# Minibinder design against an Auritidibacter thioesterase family protein

The target was a thioesterase family protein from Auritidibacter.

Target sequence: MPAESRAPSNAFHTRLQLRWADQDLNHHVNNATLLTLIEEARVLANQSWTGDSTDGNVAGTYRLVRATTIDYVAPVHYLPEDPDYRHAVDARVWVTKVGNTSFTLGHELSQPHPCVYAEAVLVVLSAETNRPTPIPEPLRDLLLAQTS

Starting binder sequence: SEFEELREELKEELKKLSEEDLDELLEYLKEKSEMDENDIEVMMMIVRAYKKEPDKVKTPEEFLEFFGGEGNYPYLMEFLRGFKEFVEKLKRNQ

A model of the two together, with the target as the first chain:
């Protein structure tokens, strides 16, 4: 049975291009490359949500990834059977949880069925002090709009 | 005030704790606190930073700012109460 999508209907969605070199000897995209695709999807989602083309610095704060968990449920292929996914993988990103100084993002890669699920915990830090700080209201409002 | 009493407890007792004790404190708070686990982990990051240079944070106002400012106050109080309980537990096991 194919895995079911965990992404909410309002998740950020993008299509990422795969390269021939991304695959291993079994013609599956290797696990290290999958992590970089997840990171790219997260960056693109952040830019879409904040409107910033670079790092999404909001109200004098920045973010660092504190933790990532990844669940590999099916291989990602450079050349899957579905021709719509030749050299491509869909990525979806959403907000799972909003805390006081941190928030959690969900990620899903698919072709078209889910292949990889990931969660990342990000900590908000003050650019002035470089210490953890409460999520600024503008960022909190944006994150809550993306919560499933 | 409770804040001042809890702050003084942290200052006095934190210097006595090892990194292993801080790992145990983290697990204790995850079990007992209603705070989100990620917020507890962030608070522990701040506490470890404070432990390294406590003399650079001299006033109650500086302490609060170090721990995330007024916006973090309810979470700081929850943490400080949990810290006190943990230390009391350690003393009973001595």
């Amino acid at each position: 049975m194919p895995a079911e999508s965990r992404a909410p209907s309002n998740a950020f969605h993008t299509r990422l291009q795969l390269r021939w070199a991304d695959q291993d000897l079994n013609h599956h995209v290797n696990n290290a490359t999958l992590l970089t695709l997840i990171e790219e999807a997260r960056v693109l989602a952040n830019q879409s949500w904040t409107g910033d083309s670079t790092d999404g610095n909001v109200a004098g704060t920045y973010r660092l990834v504190r933790a990532t968990t990844i669940d590999y449920v099916a291989p990602v292929h450079y050349l899957p059977e579905d021709p719509d996914y030749r050299h491509a993988v869909d990525a979806r990103v959403w907000v799972t949880k909003v805390g006081n100084t941190s928030f959690t993002l969900g990620h899903e890669l698919s072709q078209p069925h889910p292949c990889v699920y990931a969660e990342a915990v990000l900590v908000v830090l003050s650019a002035e002090t470089n210490r953890p700080t409460p999520i600024p209201e503008p960022l909190r409002d944006l994150l809550l709009a993306q919560t499933s | 005030s409770e804040f001042e009493e809890l702050r003084e407890e942290l200052k006095e007792e934190l210097k006595k704790l090892s990194e292993e004790d801080l790992d145990e404190l983290l697990e204790y708070l995850k079990e007992k606190s209603e705070m989100d686990e990620n917020d507890i982990e962030v608070m522990m990051m701040i506490v470890r930073a404070y432990k390294k240079e406590p003399d650079k944070v001299k006033t109650p106002e500086e302490f609060l700012e170090f721990f995330g400012g007024e916006g973090n106050y309810p979470y700081l109080m929850e943490f400080l109460r949990g810290f006190k309980e943990f230390v009391e537990k350690l003393k009973r096991n001595q």

All structures and binding effects described here were computed, not measured.

## 1. Candidate p.Gly68Tyr

Variant p.Gly68Tyr behaved as a compromised binder in the predictions, so the starting design remained the running best. Binder Gly68, in a loop, had only grazed target Pro132, Thr133 and Pro134. The variant could not be placed reliably, but an aromatic ring may have crowded that stretch or stiffened the loop.

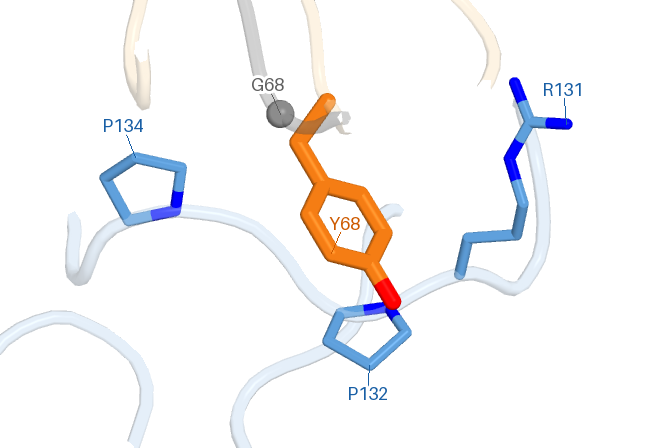
The p.Gly68Tyr replacement near target Arg131, Pro132 and Pro134, with the old side chain gray, the new one orange and target residues blue. The close-ups each come from a single predicted structure, whose polar contacts are dashed; some don't hold up in repeat predictions, and the text doesn't count them.

## 2. Candidate p.Val42Tyr and p.Gly68Leu

Together, p.Val42Tyr and p.Gly68Leu left the binder much weaker in the predictions and were dropped. Binder Val42, on helix 3, had rested against target Val123 and Pro132. No dependable binding pose emerged. Both replacements added bulk close to the target, and either could have caused crowding.

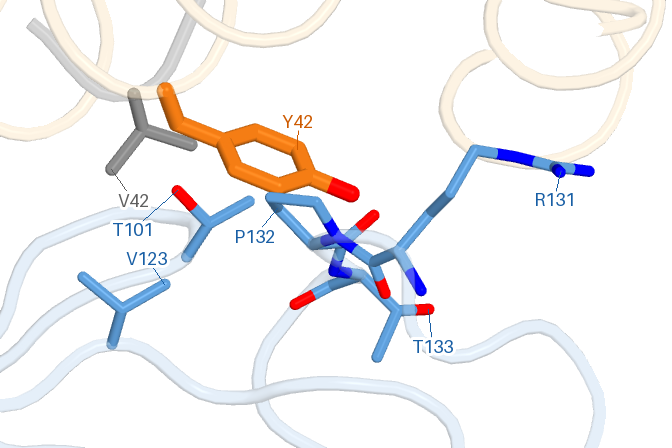
The p.Val42Tyr replacement, overlaid on the earlier design's pose, with target Thr101, Val123, Arg131, Pro132 and Thr133.

## 3. Candidate p.Glu41His

Taken on its own, p.Glu41His appeared binding-neutral in the model and was not retained. Binder Glu41, on helix 3, had lain against target Arg66 and formed a salt bridge with it. Histidine kept only the packing, while binder Asn38 gained a hydrogen bond to the same arginine, perhaps offsetting the loss.

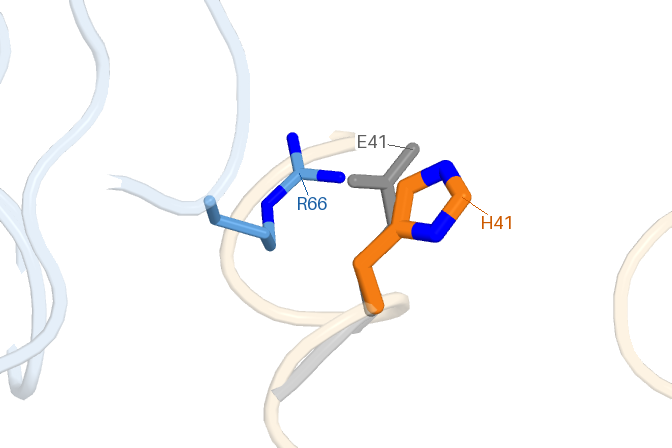
The p.Glu41His replacement beside target Arg66.

## 4. Candidate p.Phe66Gln and p.Tyr75Thr

The pair p.Phe66Gln and p.Tyr75Thr was expected to weaken binding greatly and was discarded. Binder Phe66, on helix 4, had leaned on target Arg131, and binder Tyr75, on helix 5, on target Asn100. The variant's placement was uncertain. Losing aromatic packing was a plausible cause, though the two effects could not be separated.

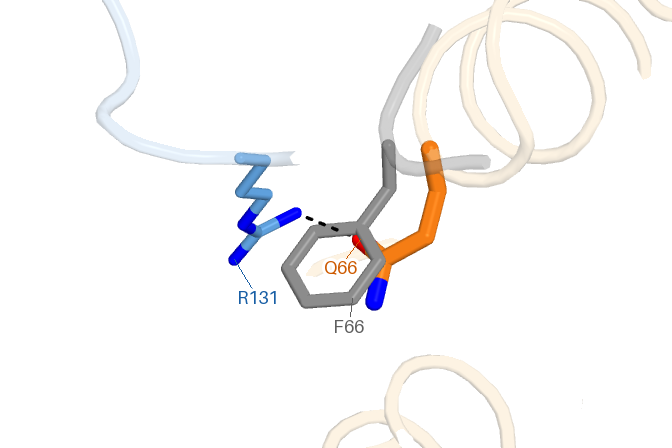
The p.Phe66Gln replacement beside target Arg131.

## 5. Candidate p.Val42Ala and p.Asn72Glu

Modelling p.Val42Ala with p.Asn72Glu suggested poorer binding to the target, and neither was kept. Alanine offered less surface than valine to target Val123 and Pro132. Glutamate removed the helix 5 amide that had hydrogen-bonded to target Asn100. Without a trustworthy pose, either change remained a possible cause.

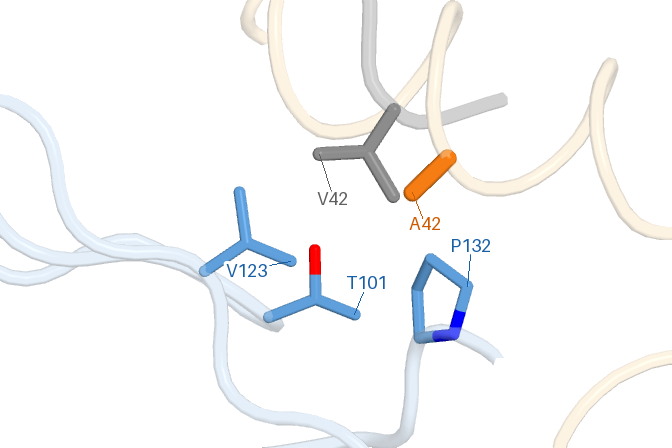
The p.Val42Ala replacement among target Thr101, Val123 and Pro132.

## 6. Candidate p.Asn38Asp and p.Tyr75Asp

The combination of p.Asn38Asp and p.Tyr75Asp was predicted to be favorable for binding and became the running best. On binder helix 3, Asp38 preserved the asparagine's contact with target Val121 and added salt bridges to target Arg66 and Lys97. Binder Asp75 only brushed target Asn100, where tyrosine had packed.

Elsewhere, binder Asp39 gained a hydrogen bond to target Thr101, and the binder's Gly71 backbone gained one to target Asn100. Binder Met45 lost contact with target Arg66. A carboxylate reaching two positive side chains offered an appealing explanation, although neither replacement was tested alone.

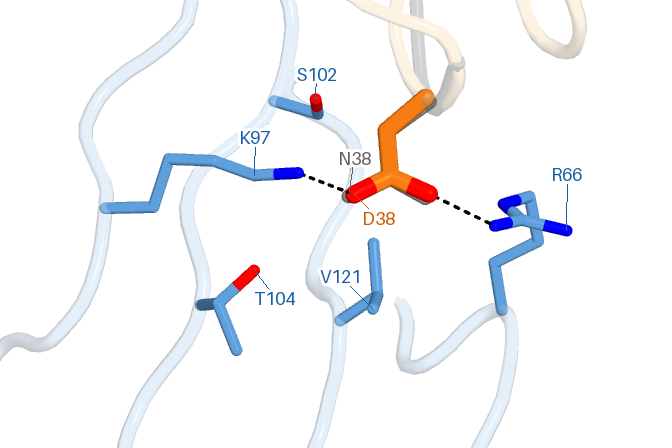
The p.Asn38Asp replacement with target Arg66, Lys97, Ser102, Thr104 and Val121.

## 7. Candidate p.Phe66Glu

Variant p.Phe66Glu behaved as a severely compromised binder in the model and was set aside. Glutamate could in principle have paired with target Arg131, but no reliable complex was obtained. The phenylalanine ring probably supplied packing against that arginine, or within the binder, that a charge could not replace.

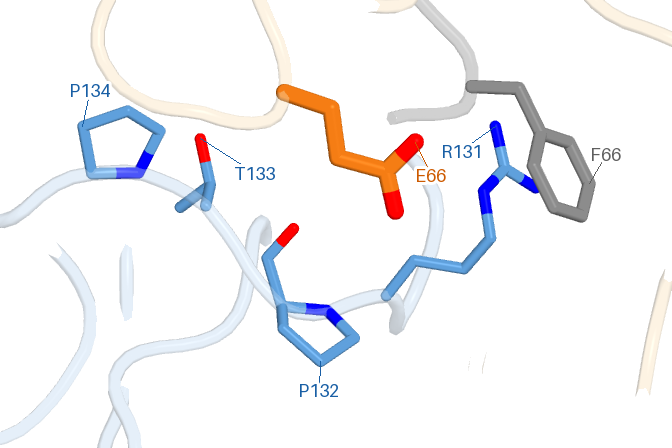
The p.Phe66Glu replacement, superposed on the earlier design's pose, near target Arg131, Pro132, Thr133 and Pro134.

## 8. Candidate p.Phe66Ile and p.Asp75Asn

Combining p.Phe66Ile and p.Asp75Asn left a far weaker predicted binder, with no dependable pose, and the running best stood. Binder Asp75 had made little contact with target Asn100, so suspicion fell on losing the ring beside target Arg131. Isoleucine is hydrophobic but branched, hinting that flat aromatic shape mattered, though the second replacement left this uncertain.

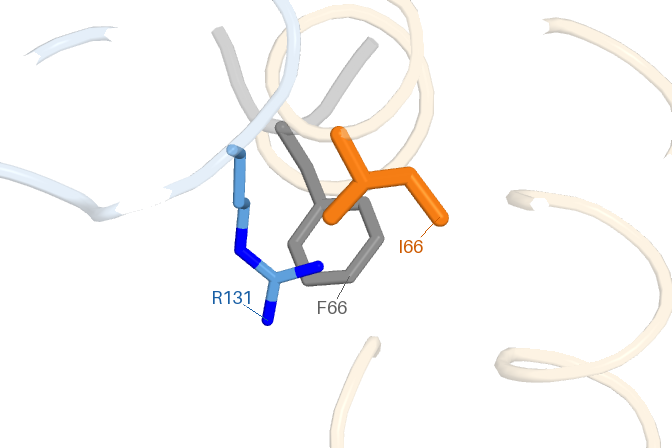
The p.Phe66Ile replacement next to target Arg131.

## 9. Candidate p.Glu9Phe

By itself, p.Glu9Phe appeared neutral for predicted binding and was not carried forward. At this position on binder helix 1, neither residue made lasting contact with the target, which probably explained why such a large chemical change mattered so little.

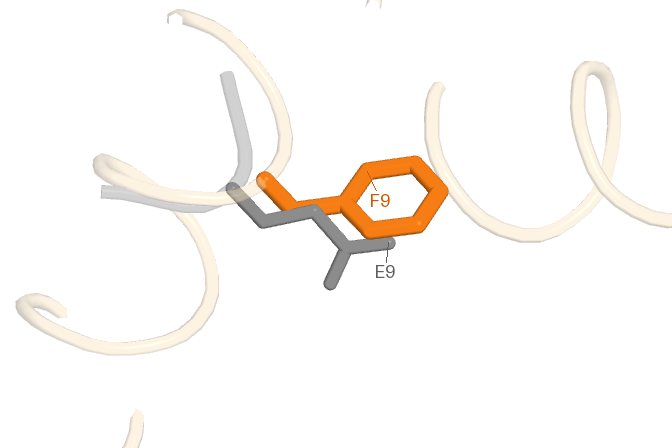
The p.Glu9Phe replacement, with no target residue near enough to be drawn.

## 10. Candidate p.Val42Ser

The replacement p.Val42Ser was expected to improve binding greatly and joined the running best. Binder Ser42 gave up the valine's contact with target Val123, stayed against target Pro132 and formed a hydrogen bond to target Thr101. Binder Met45 also settled onto Pro132. The site had looked hydrophobic, but a small hydroxyl-bearing side chain apparently suited it better by engaging the neighboring polar loop.

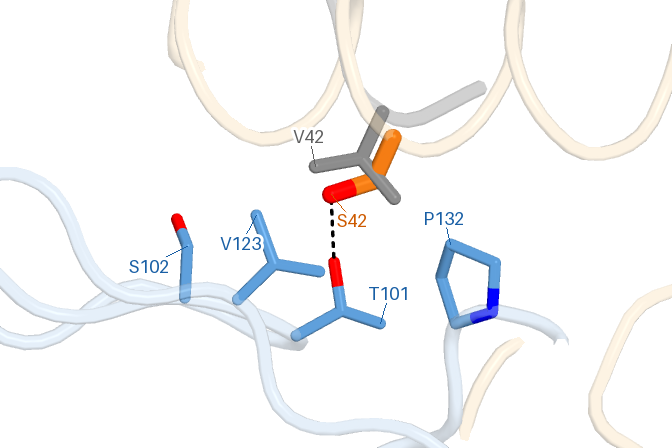
The p.Val42Ser replacement among target Thr101, Ser102, Val123 and Pro132.

## 11. Candidate p.Ser42Asp and p.Asp75Phe

Modelling p.Ser42Asp with p.Asp75Phe suggested poorer binding, so both were dropped. Binder Asp42 formed a salt bridge with target Arg66, hydrogen-bonded to target Thr101 and Ser102, and packed against target Thr101, Val123 and Pro132. Binder Phe75, like the aspartate, only skimmed target Asn100.

However, binder Asp39 lost hydrogen bonds to target Thr101 and Ser102, and the binder's Gly71 backbone lost its bond to target Asn100. Asp42 may have competed with Asp39 for partners, although a contribution from Phe75 could not be excluded.

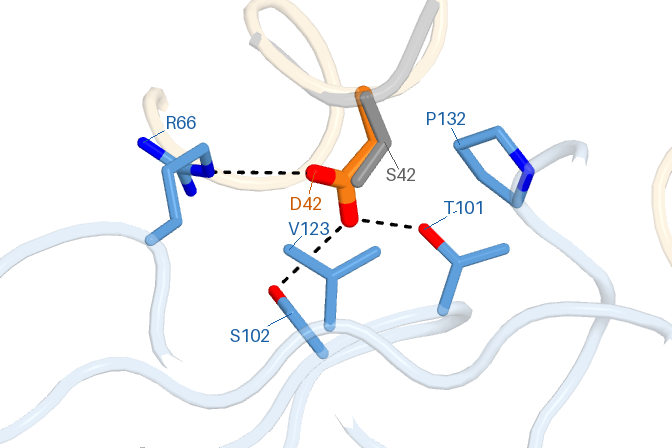
The p.Ser42Asp replacement with target Arg66, Thr101, Ser102, Val123 and Pro132.

## 12. Candidate p.Asp36His

The replacement p.Asp36His was predicted to be highly unfavorable for binding and was rejected. In the binder loop before helix 3, histidine still touched target Lys97 but lacked the aspartate's salt bridge. With no compensating contact gained, the negative charge seemed to be what mattered.

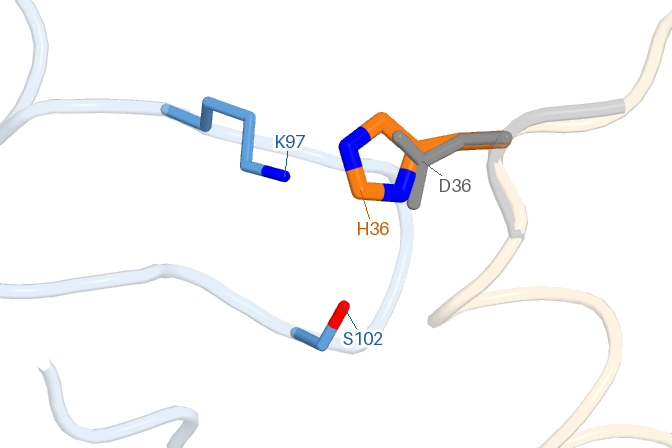
The p.Asp36His replacement near target Lys97 and Ser102.

## 13. Candidate p.Asp38Ser and p.Gly71Glu

The variant carrying p.Asp38Ser and p.Gly71Glu behaved as a badly compromised binder in the predictions and was not kept. Binder Ser38 traded both salt bridges and the contact with target Val121 for hydrogen bonds to target Arg66 and Ser102. On helix 5, binder Glu71 rested on target Pro134 and lacked the glycine's backbone bond to target Asn100.

Binder Ser42 gained a hydrogen bond to target Arg66, but binder Asp36 and Asp39 stopped packing against target Lys97 and Gly99, respectively. Either replacement could have contributed.

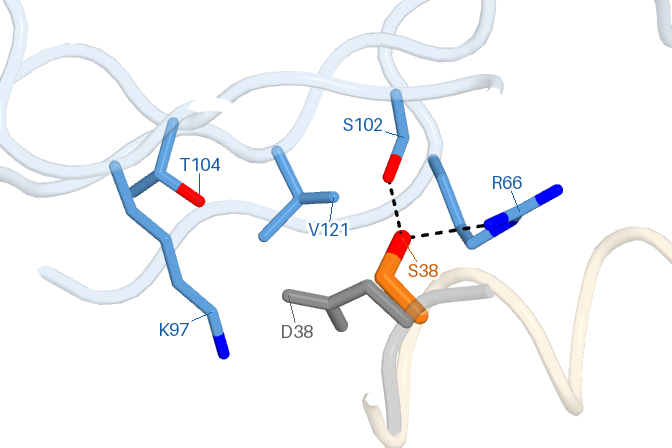
The p.Asp38Ser replacement from the double variant, with target Arg66, Lys97, Ser102, Thr104 and Val121.

## 14. Candidate p.Asp38Ser

Alone, p.Asp38Ser left the binder weaker in the model, and Asp38 stayed. Serine again hydrogen-bonded to target Arg66 and Ser102. Binder Ile46 gained contact with target Arg131, while binder Asp39 lost its bond to target Ser102. Neutral hydrogen bonds apparently could not replace the two salt bridges. The milder decline also implicated p.Gly71Glu in the previous result.

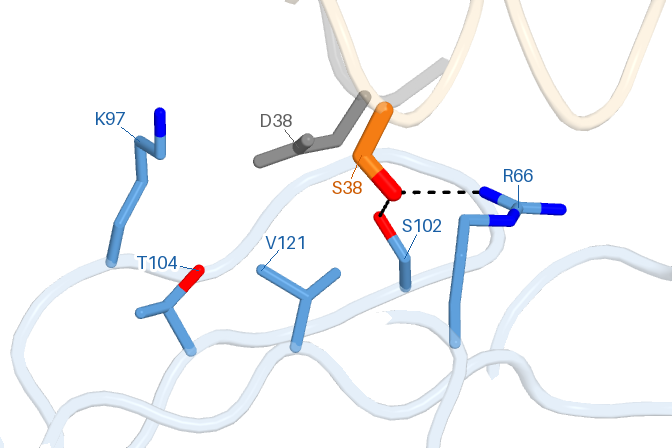
The single p.Asp38Ser replacement among target Arg66, Lys97, Ser102, Thr104 and Val121.

## 15. Candidate p.Gly71Leu

Taken on its own, p.Gly71Leu appeared to disfavor predicted binding strongly and was discarded. Like glutamate, leucine reached target Pro134 while the backbone bond to target Asn100 disappeared. Binder Asp36 and Asp39 again lost their packing on target Lys97 and Gly99. The same losses with chemically different residues suggested that added bulk here shifted the binder away from the target loop.

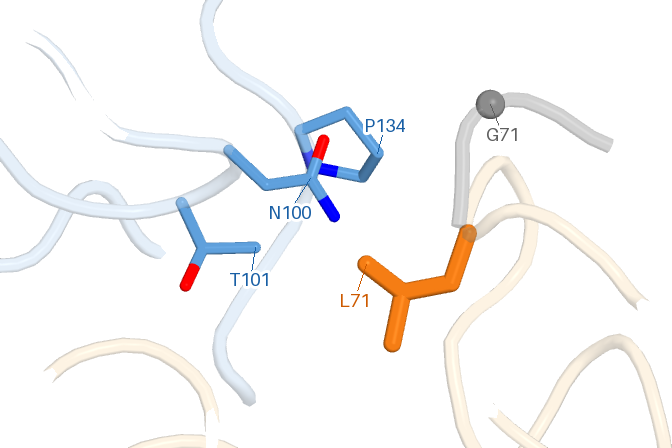
The p.Gly71Leu replacement near target Asn100, Thr101 and Pro134.

## 16. Candidate p.Glu34Lys and p.Ser42Ala

The pair p.Glu34Lys and p.Ser42Ala was expected to weaken binding and was not adopted. Binder loop position 34 had no persistent target contact with either residue. Binder Ala42 remained against target Pro132 but could not hydrogen-bond to target Thr101. The missing hydroxyl was the likelier cause, though the charge reversal might have acted at a distance.

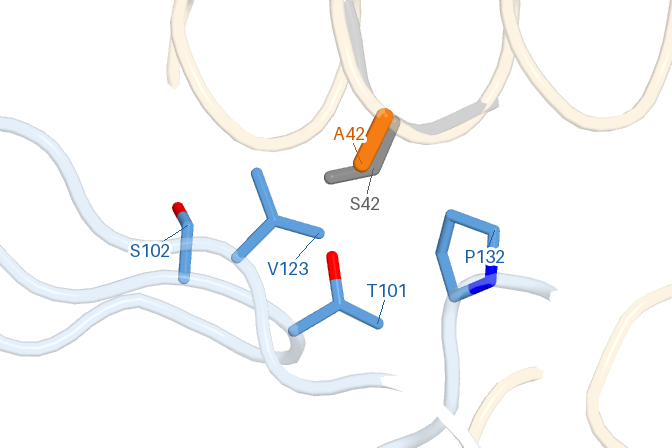
The p.Ser42Ala replacement beside target Thr101, Ser102, Val123 and Pro132.

## Final design and what the predictions favored

The best design overall was candidate 10, carrying p.Asn38Asp, p.Val42Ser and p.Tyr75Asp. Its interface was modelled with confidence, and its predicted binding was far better than that of the starting design.

Final binder sequence: SEFEELREELKEELKKLSEEDLDELLEYLKEKSEMDEDDIESMMMIVRAYKKEPDKVKTPEEFLEFFGGEGNYPDLMEFLRGFKEFVEKLKRNQ

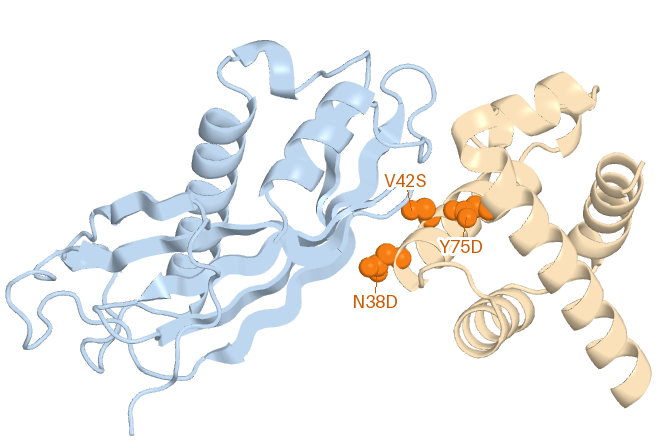
The whole final complex, with the target pale blue, the binder pale orange and side chains differing from the start as orange spheres.

The predictions favored acidic residues at binder positions 36 and 38, facing target Lys97 and, for Asp38, also Arg66. Position 41 tolerated histidine when tested before Asp38 was introduced. Binder Asp39 and a small hydroxyl-bearing residue at 42 supplied hydrogen bonds to the target's Asn100 to Ser102 stretch, supported by Asn72 and a glycine at 71. Binder Met45 and Ile46 covered target Pro132, and aromatic Phe66 lay against target Arg131.

The predictions argued against neutralizing binder positions 36 or 38, removing the ring at 66, or adding bulk at 68 or 71. Tyrosine, alanine and aspartate at 42 also fared poorly, though each was tested alongside another replacement. New contacts generally did not pay off when existing salt bridges or hydrogen bonds to the target loop were lost.